Scientist: The target is a phosphoglycerate/bisphosphoglycerate mutase from Acetobacter orientalis, and the binder is a 124-residue nanobody.

Target sequence: MNSIKPTPPIRLVCFAAPLPPEVKQGCFPAAEARVSVKNIEEILDYTNHFYAAEHIILAPDVHIDPPPLSAALAPLTEPALHDRCHGLWHGQNLRSVPQEALARYVREEDFAPPEGETGHQFQARISTWLLQATLHGCTLVVARPPVVRALAVHALGGQSTLTHHLDSEPETATILTHHAGHWRVRQYGARV

Starting nanobody: QVQLVESGGGLVQAGGSLRLSCAASGFLFGLTFMGWYRQAPGKQRELVAAISSGGRTYYGDSVKGRFTISRGNAKNTVYLQMNSLSVEDTAVYYCARILGLYIAKVYPEFGDYWGQGTQVTVSS

Predicted structure:
Amino acid sequence: MNSIKPTPPIRLVCFAAPLPPEVKQGCFPAAEARVSVKNIEEILDYTNHFYAAEHIILAPDVHIDPPPLSAALAPLTEPALHDRCHGLWHGQNLRSVPQEALARYVREEDFAPPEGETGHQFQARISTWLLQATLHGCTLVVARPPVVRALAVHALGGQSTLTHHLDSEPETATILTHHAGHWRVRQYGARV
Amino acid sequence: QVQLVESGGGLVQAGGSLRLSCAASGFLFGLTFMGWYRQAPGKQRELVAAISSGGRTYYGDSVKGRFTISRGNAKNTVYLQMNSLSVEDTAVYYCARILGLYIAKVYPEFGDYWGQGTQVTVSS
């Protein structure tokens, strides 16, 4: 009698990249901003405490320098994992946009900066990527903090409004597992 | 609806201590950043301390080492232990749900949910 092979679990370890310098100064991210992750080996050591990392997926607005020591872990860039588009607000100081519009941006999932994404559109883009991705084993995802949060929102089965209940901290790890049709958040926002 | 109620303020001599409390309701307290702000007469509101859902803390430079923020998630309460108080600490202290640490630092007057505030007065 042949045994039934179980479907292997999928594991995502999601590392939230550092903030761009302009964001620390109270601005929306610049349109061409890329942030460096300088400690990839420490992040891999952290990941390997839980699961052996087999792949690295990288958001287009993040880069890893120096690269991973193992050539087998050369990152694959995924264009869909870029940060929320802020349109005409890119690079602007938070105080330079109308306060009412900033309040809507923070609270309303159907508000978009001019030429930008709504919160709902951003969440949908990230959720669609995860639903269509061909993932197996353990993947380290390196992306901006809002992208990591959006992956967790999807894993929790939530809508974009769930983001109001989750911190979006840079330089943290979030661990998501998928087994038997269900995502679970094993860890959210742990310091690496 | 969100409600934040501060308590524990009062008059204290320089060098003394106070403990502020903030009772929170109407949101998922254990999953959000919480913070304490203060506003002295004629000054802009400033972030004093913040605590993440996981317990990571931040302190303003002028209070680092003297103040300790903590949270009791079972009681939906945020605390601020204030030691070695000086006259420069005199202000109204507000509890708030923080929308983001850098927004809280650079635009402290922006926010959705604030308590009524509790007065702290430090005499020399």

Where is the site?

Colleague: It includes a helical patch around target L94, R95, L102 and V106, and a more polar stretch around target D167, E169 and R191. Numbering runs sequentially along each chain, without an antibody scheme. All structures and outcomes here are computed, not measured.

Scientist: Binder I103 rests against target L94. Would the I103M design bind less well than the starting one?

Colleague: Yes, it is predicted to bind less well, so the start remains the parent sequence, the best so far. No reliable pose emerges to explain why.

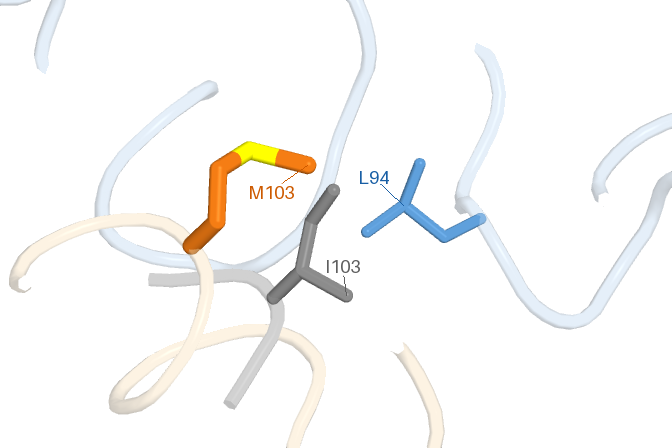
I103M overlaid on the parent pose beside target L94, with the old side chain gray, the new orange and the target blue. Throughout, dashed lines are the polar contacts of just the one model drawn; the discussion ignores those that don't recur across predictions.

Scientist: Binder G54 has no steady contact, while Y102 touches target L19 and K24. Which way does affinity move with G54S and Y102H?

Colleague: Upward, in the prediction, and both mutations carry forward. H102 keeps only target L19, while binder S54 hydrogen-bonds to target E169 and the neighboring G55 backbone to target R191. Those bonds may help, though neither mutation is tested alone.

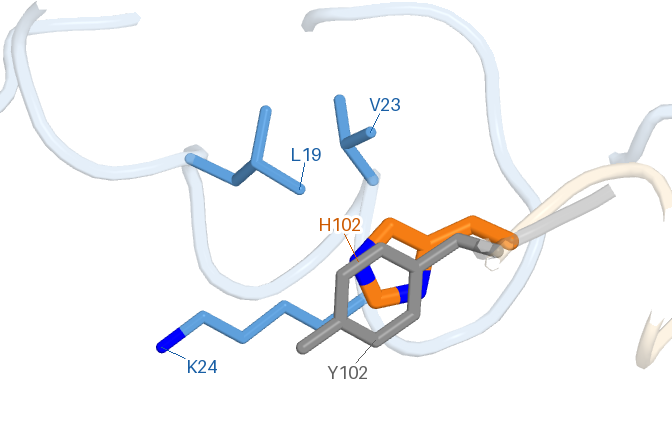
Y102H beside target L19, V23 and K24.

Scientist: Binder L28 touches target H165. R56 forms a salt bridge with target E169 and bonds to the target backbone at P170 and E171. Do L28S and R56G enhance binding?

Colleague: Yes, they enhance predicted binding, giving a new parent sequence. Both positions lose their contacts and the pose shifts, bringing binder L31 to target H165 and binder S54 to target D167. The rearrangement may compensate.

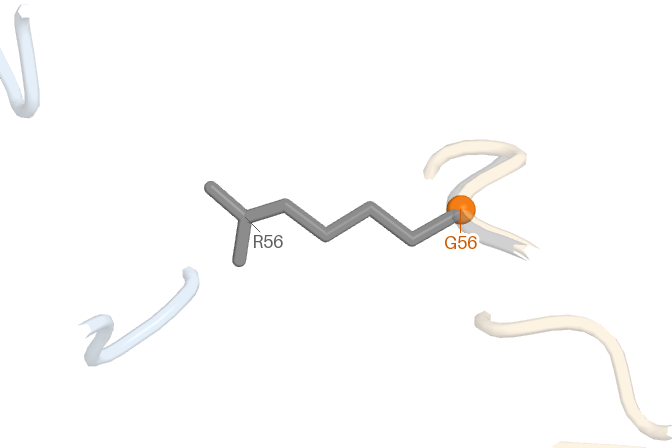
R56G, with the old binder overlaid on the new pose and no target residue close enough to draw.

Scientist: Binder S54 now bonds to target D167, and F110 lies against target Q99 and L102. How does S54M with F110M stack up against the parent sequence?

Colleague: Behind it on computed binding. M54 trades its hydrogen bond for packing against target H165, L166, D167 and Y188, while M110 keeps only target Q99. Either loss could matter.

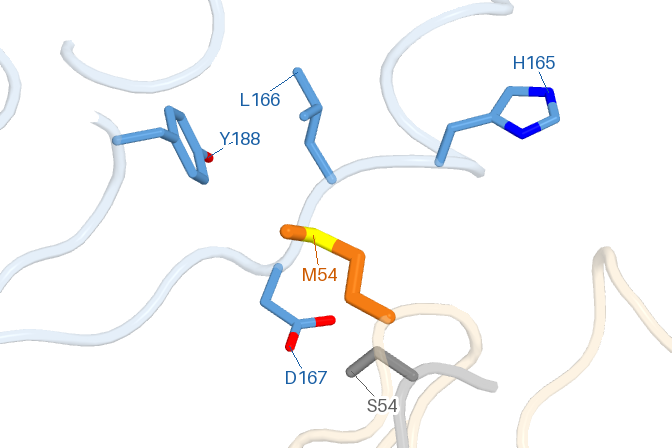
S54M among target H165, L166, D167 and Y188.

Scientist: At those same contacts, is there any benefit from S54G with F110A?

Colleague: None; the pair is a large predicted liability. The pose is uncertain, but removing a hydroxyl and an aromatic ring plausibly weakens both parts of the interface.

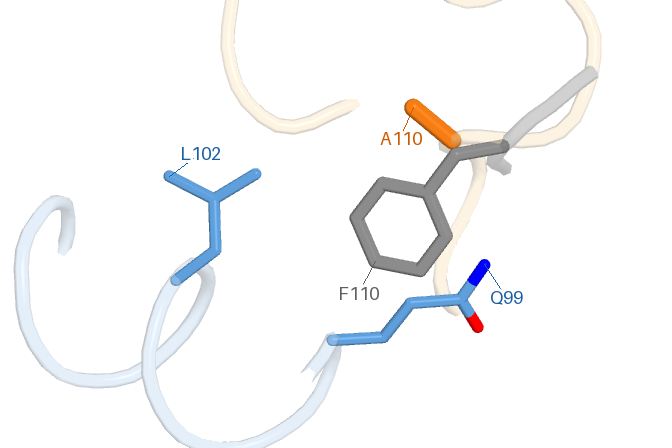
F110A overlaid on the parent pose beside target Q99 and L102.

Scientist: Binder L99 touches target L102, A103 and V106. Binder Y107 lies against target L94, R95 and L102 and bonds to Q99. With L99F and Y107Q, would the nanobody hold on more firmly?

Colleague: No, far less firmly, by prediction, and without a dependable pose. Phenylalanine may crowd its niche, and glutamine lacks tyrosine's broad packing face.

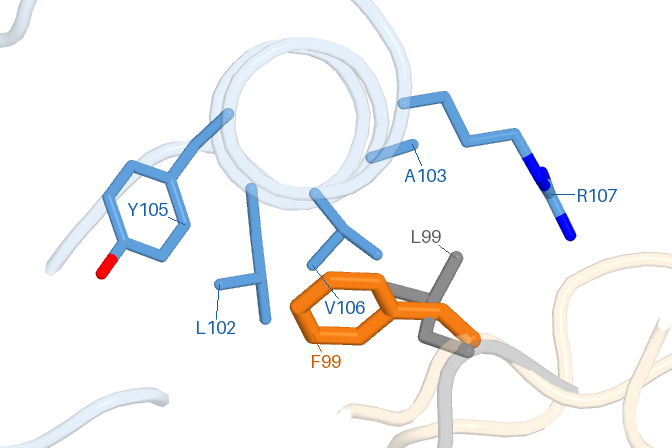
L99F overlaid on the parent pose near target L102, A103 and V106.

Scientist: Binder Y107 and F110 both contact target Q99 and L102. Would Y107V with F110I bind less well than the parent sequence?

Colleague: Yes, modelled binding is much weaker. In a shifted pose, I110 keeps both partners, but V107 retains only target L94 and R95. Valine is probably too short to span the patch.

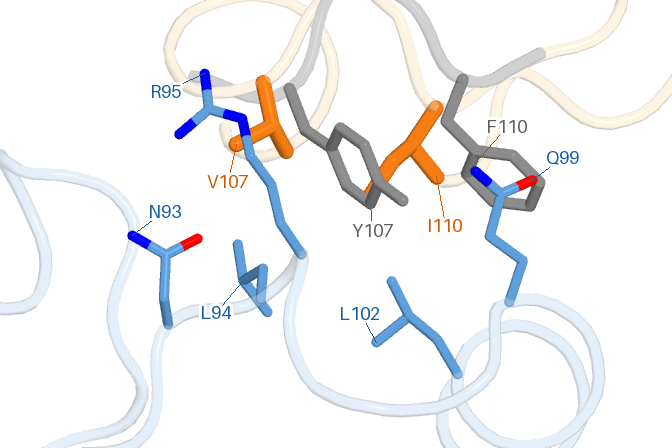
Y107V and F110I near target L94, R95, Q99 and L102.

Scientist: Which way does affinity move with S54Y and Y107L, replacing the side chains that bond to target D167 and Q99?

Colleague: Sharply downward, the prediction says. There is no trustworthy pose, so crowding at binder 54 and lost reach at 107 are only possibilities.

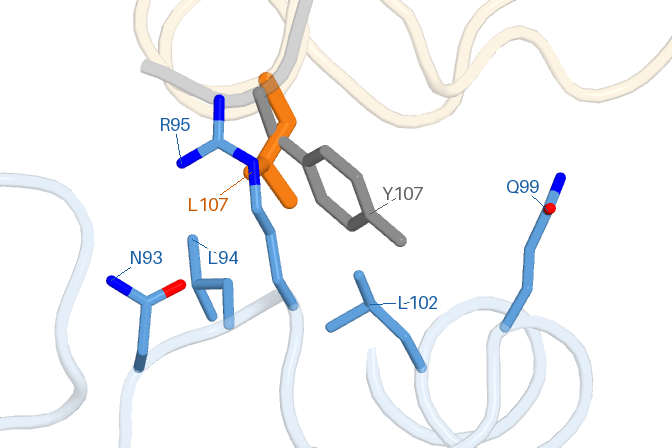
Y107L near target L94, R95, Q99 and L102.

Scientist: Binder L99 and F110 both lean on target L102. Does L99M with F110N enhance binding?

Colleague: No, it greatly reduces expected binding and leaves the pose unresolved. Polar asparagine may suit this greasy surface poorly, though methionine could share the blame.

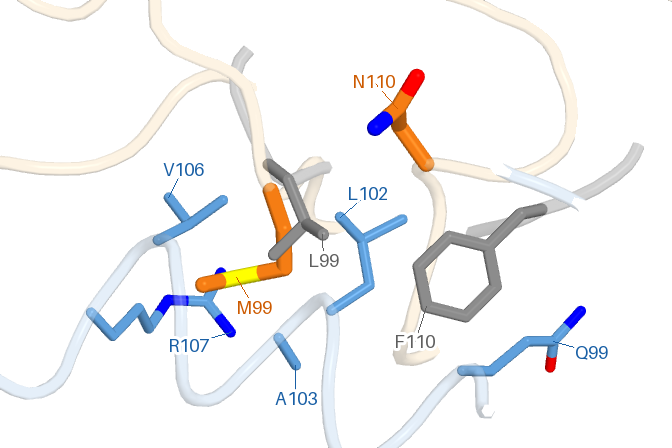
L99M and F110N overlaid on the parent pose near target Q99, L102, A103 and V106.

Scientist: Binder I103 and Y107 share target L94. How does I103T with Y107G compare with the parent sequence?

Colleague: Far behind on predicted binding. The nanobody cannot be placed reliably, but both mutations remove nonpolar surface that probably covers that leucine.

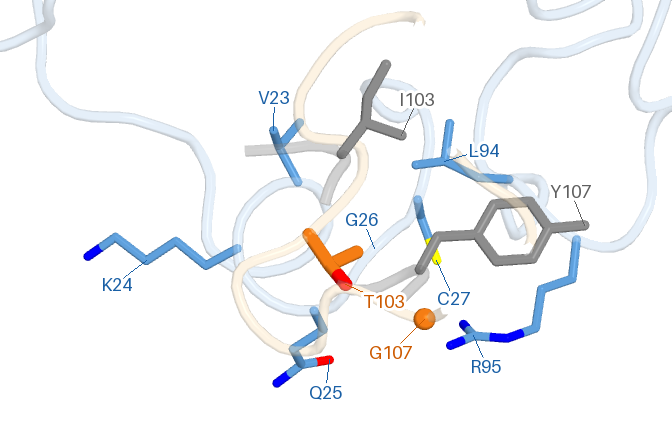
Y107G and I103T overlaid on the parent pose near target K24, G26, L94 and R95.

Scientist: Neither binder F33 nor G56 has a steady contact in the parent sequence. Any benefit from F33A with G56R?

Colleague: Yes, a predicted benefit, and both join the parent sequence. The pose shifts, and R56 regains its salt bridge to target E169 and its bonds to the target backbone, despite the like charge of target R191 nearby. Binder L31 pairs backbones with target D167, which A33 only grazes. Since designs improve both on losing and on regaining this arginine, its value may depend on the accompanying mutations.

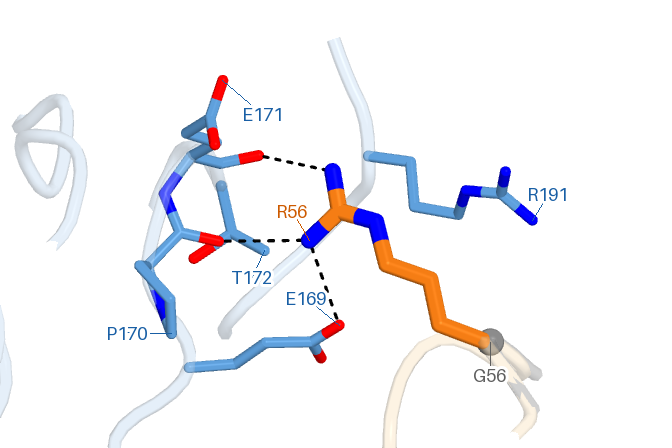
G56R near target E169, P170, E171 and R191, with the old binder overlaid on the new pose.

Scientist: Binder L99 now rests on target V106. Would L99G give a firmer hold?

Colleague: No, the computed hold is far weaker. Glycine loses that contact and merely brushes target R149, while binder V106 leaves target G26. Leucine probably supplies hydrophobic packing and helps keep CDR3 in shape.

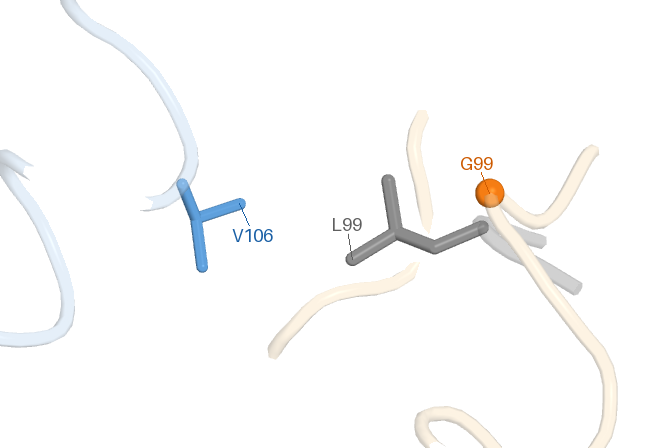
L99G beside target V106.

Scientist: Binder F110 now covers target L102, A103 and V106. Would F110R bind less well?

Colleague: Yes, far less well in the prediction. Arginine scarcely reaches target Q99 and L102, and its charge is likely a poor match for this nonpolar patch.

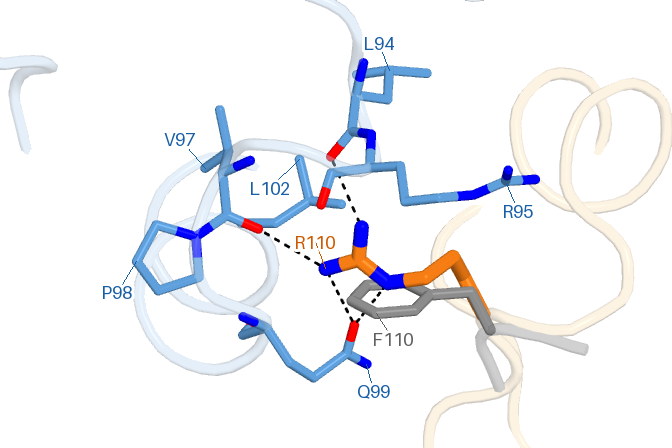
F110R near target R95, Q99 and L102, with the old binder overlaid on the new pose.

Scientist: Binder S28 grazes target H165, and R56 engages target E169, P170 and E171. Where does affinity go with S28H and R56A?

Colleague: Downward, as modelled. H28 still only skims target H165, while A56 loses the salt bridge and backbone bonds. That loss seems the likelier cause, though it is not isolated.

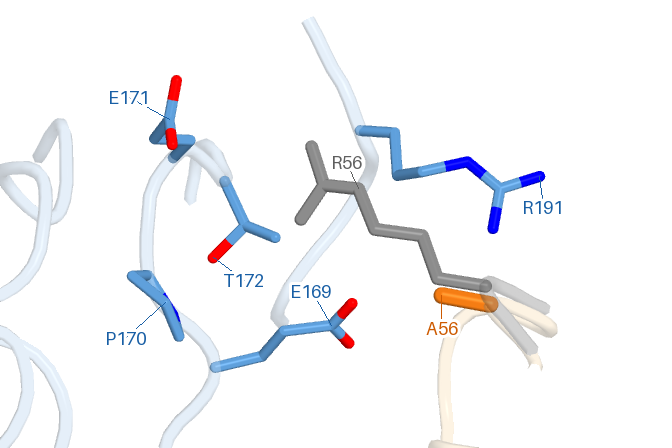
R56A near target E169, P170, E171 and R191.

Scientist: Binder S53 hydrogen-bonds to target D167. Does S53N, with S28N at that glancing target H165 contact, enhance binding?

Colleague: No, predicted binding is about the same, so the parent sequence stays. N28 has no steady partner, and N53 bonds to the backbone of target H164. In the shifted pose, binder S54 picks up target D167, perhaps offsetting the lost bonds.

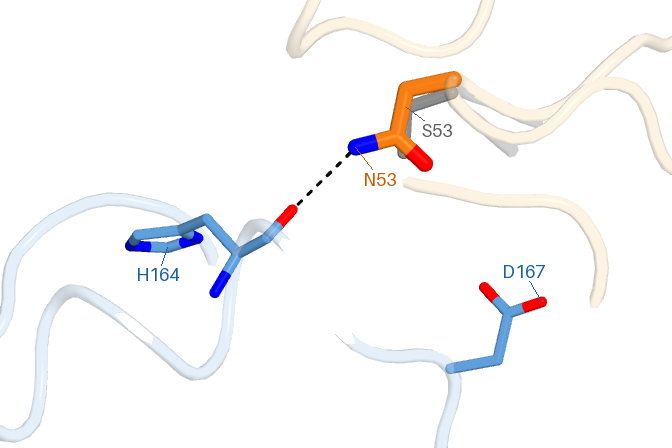
S53N near target H164 and D167, with the old binder overlaid on the new pose.

Scientist: Back at binder F110, on target L102, A103 and V106, how does F110L stack up?

Colleague: Ahead of the parent sequence in predicted binding, so it is kept. Leucine retains target L102 and V106 and adds no partner, so the contacts don't explain the gain. Its shape may simply fit better.

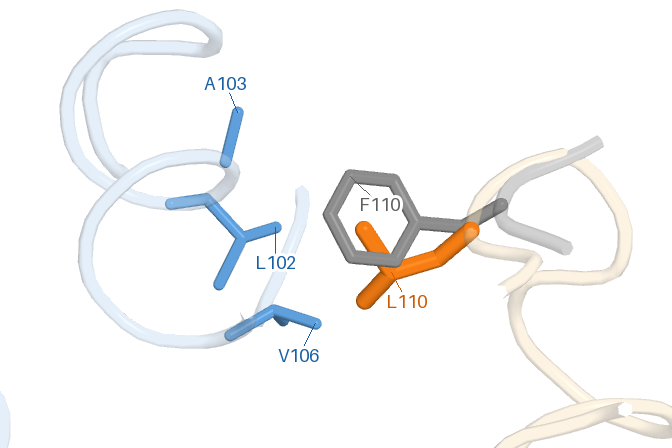
F110L beside target L102, A103 and V106.

Scientist: Which design is best overall?

Colleague: That one, which is predicted to bind far better than the start. It carries L28S, F33A, G54S, Y102H and F110L.

Its sequence: QVQLVESGGGLVQAGGSLRLSCAASGFSFGLTAMGWYRQAPGKQRELVAAISSSGRTYYGDSVKGRFTISRGNAKNTVYLQMNSLSVEDTAVYYCARILGLHIAKVYPELGDYWGQGTQVTVSS

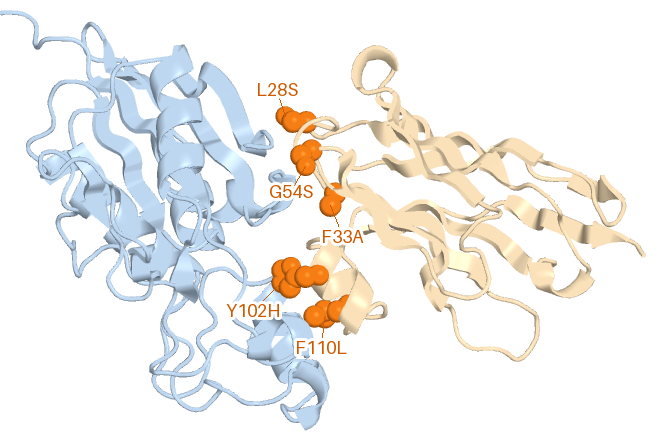
The final complex, with the target pale blue, the binder pale orange and side chains that differ from the start as orange spheres.

Scientist: So what does this target want from a binder?

Colleague: The predictions favor hydrophobic CDR3 side chains facing the helical patch: leucine at 99 against target V106, leucine at 110 against target L102 and V106, and tyrosine at 107 across target L94, R95 and L102. Isoleucine is preferred to methionine at binder 103, and binder E109 pairs with target R95.

On the polar stretch, they favor hydrogen bonding from CDR2, with serines at 52 to 54 meeting target D167, E169 and R191, and arginine at 56 pairing with target E169. The evidence for binder 54, 56 and 107 comes only from paired mutations.

The clearest things to avoid are glycine at binder 99 and arginine at 110, and every design that replaces binder Y107 is also predicted to bind far worse.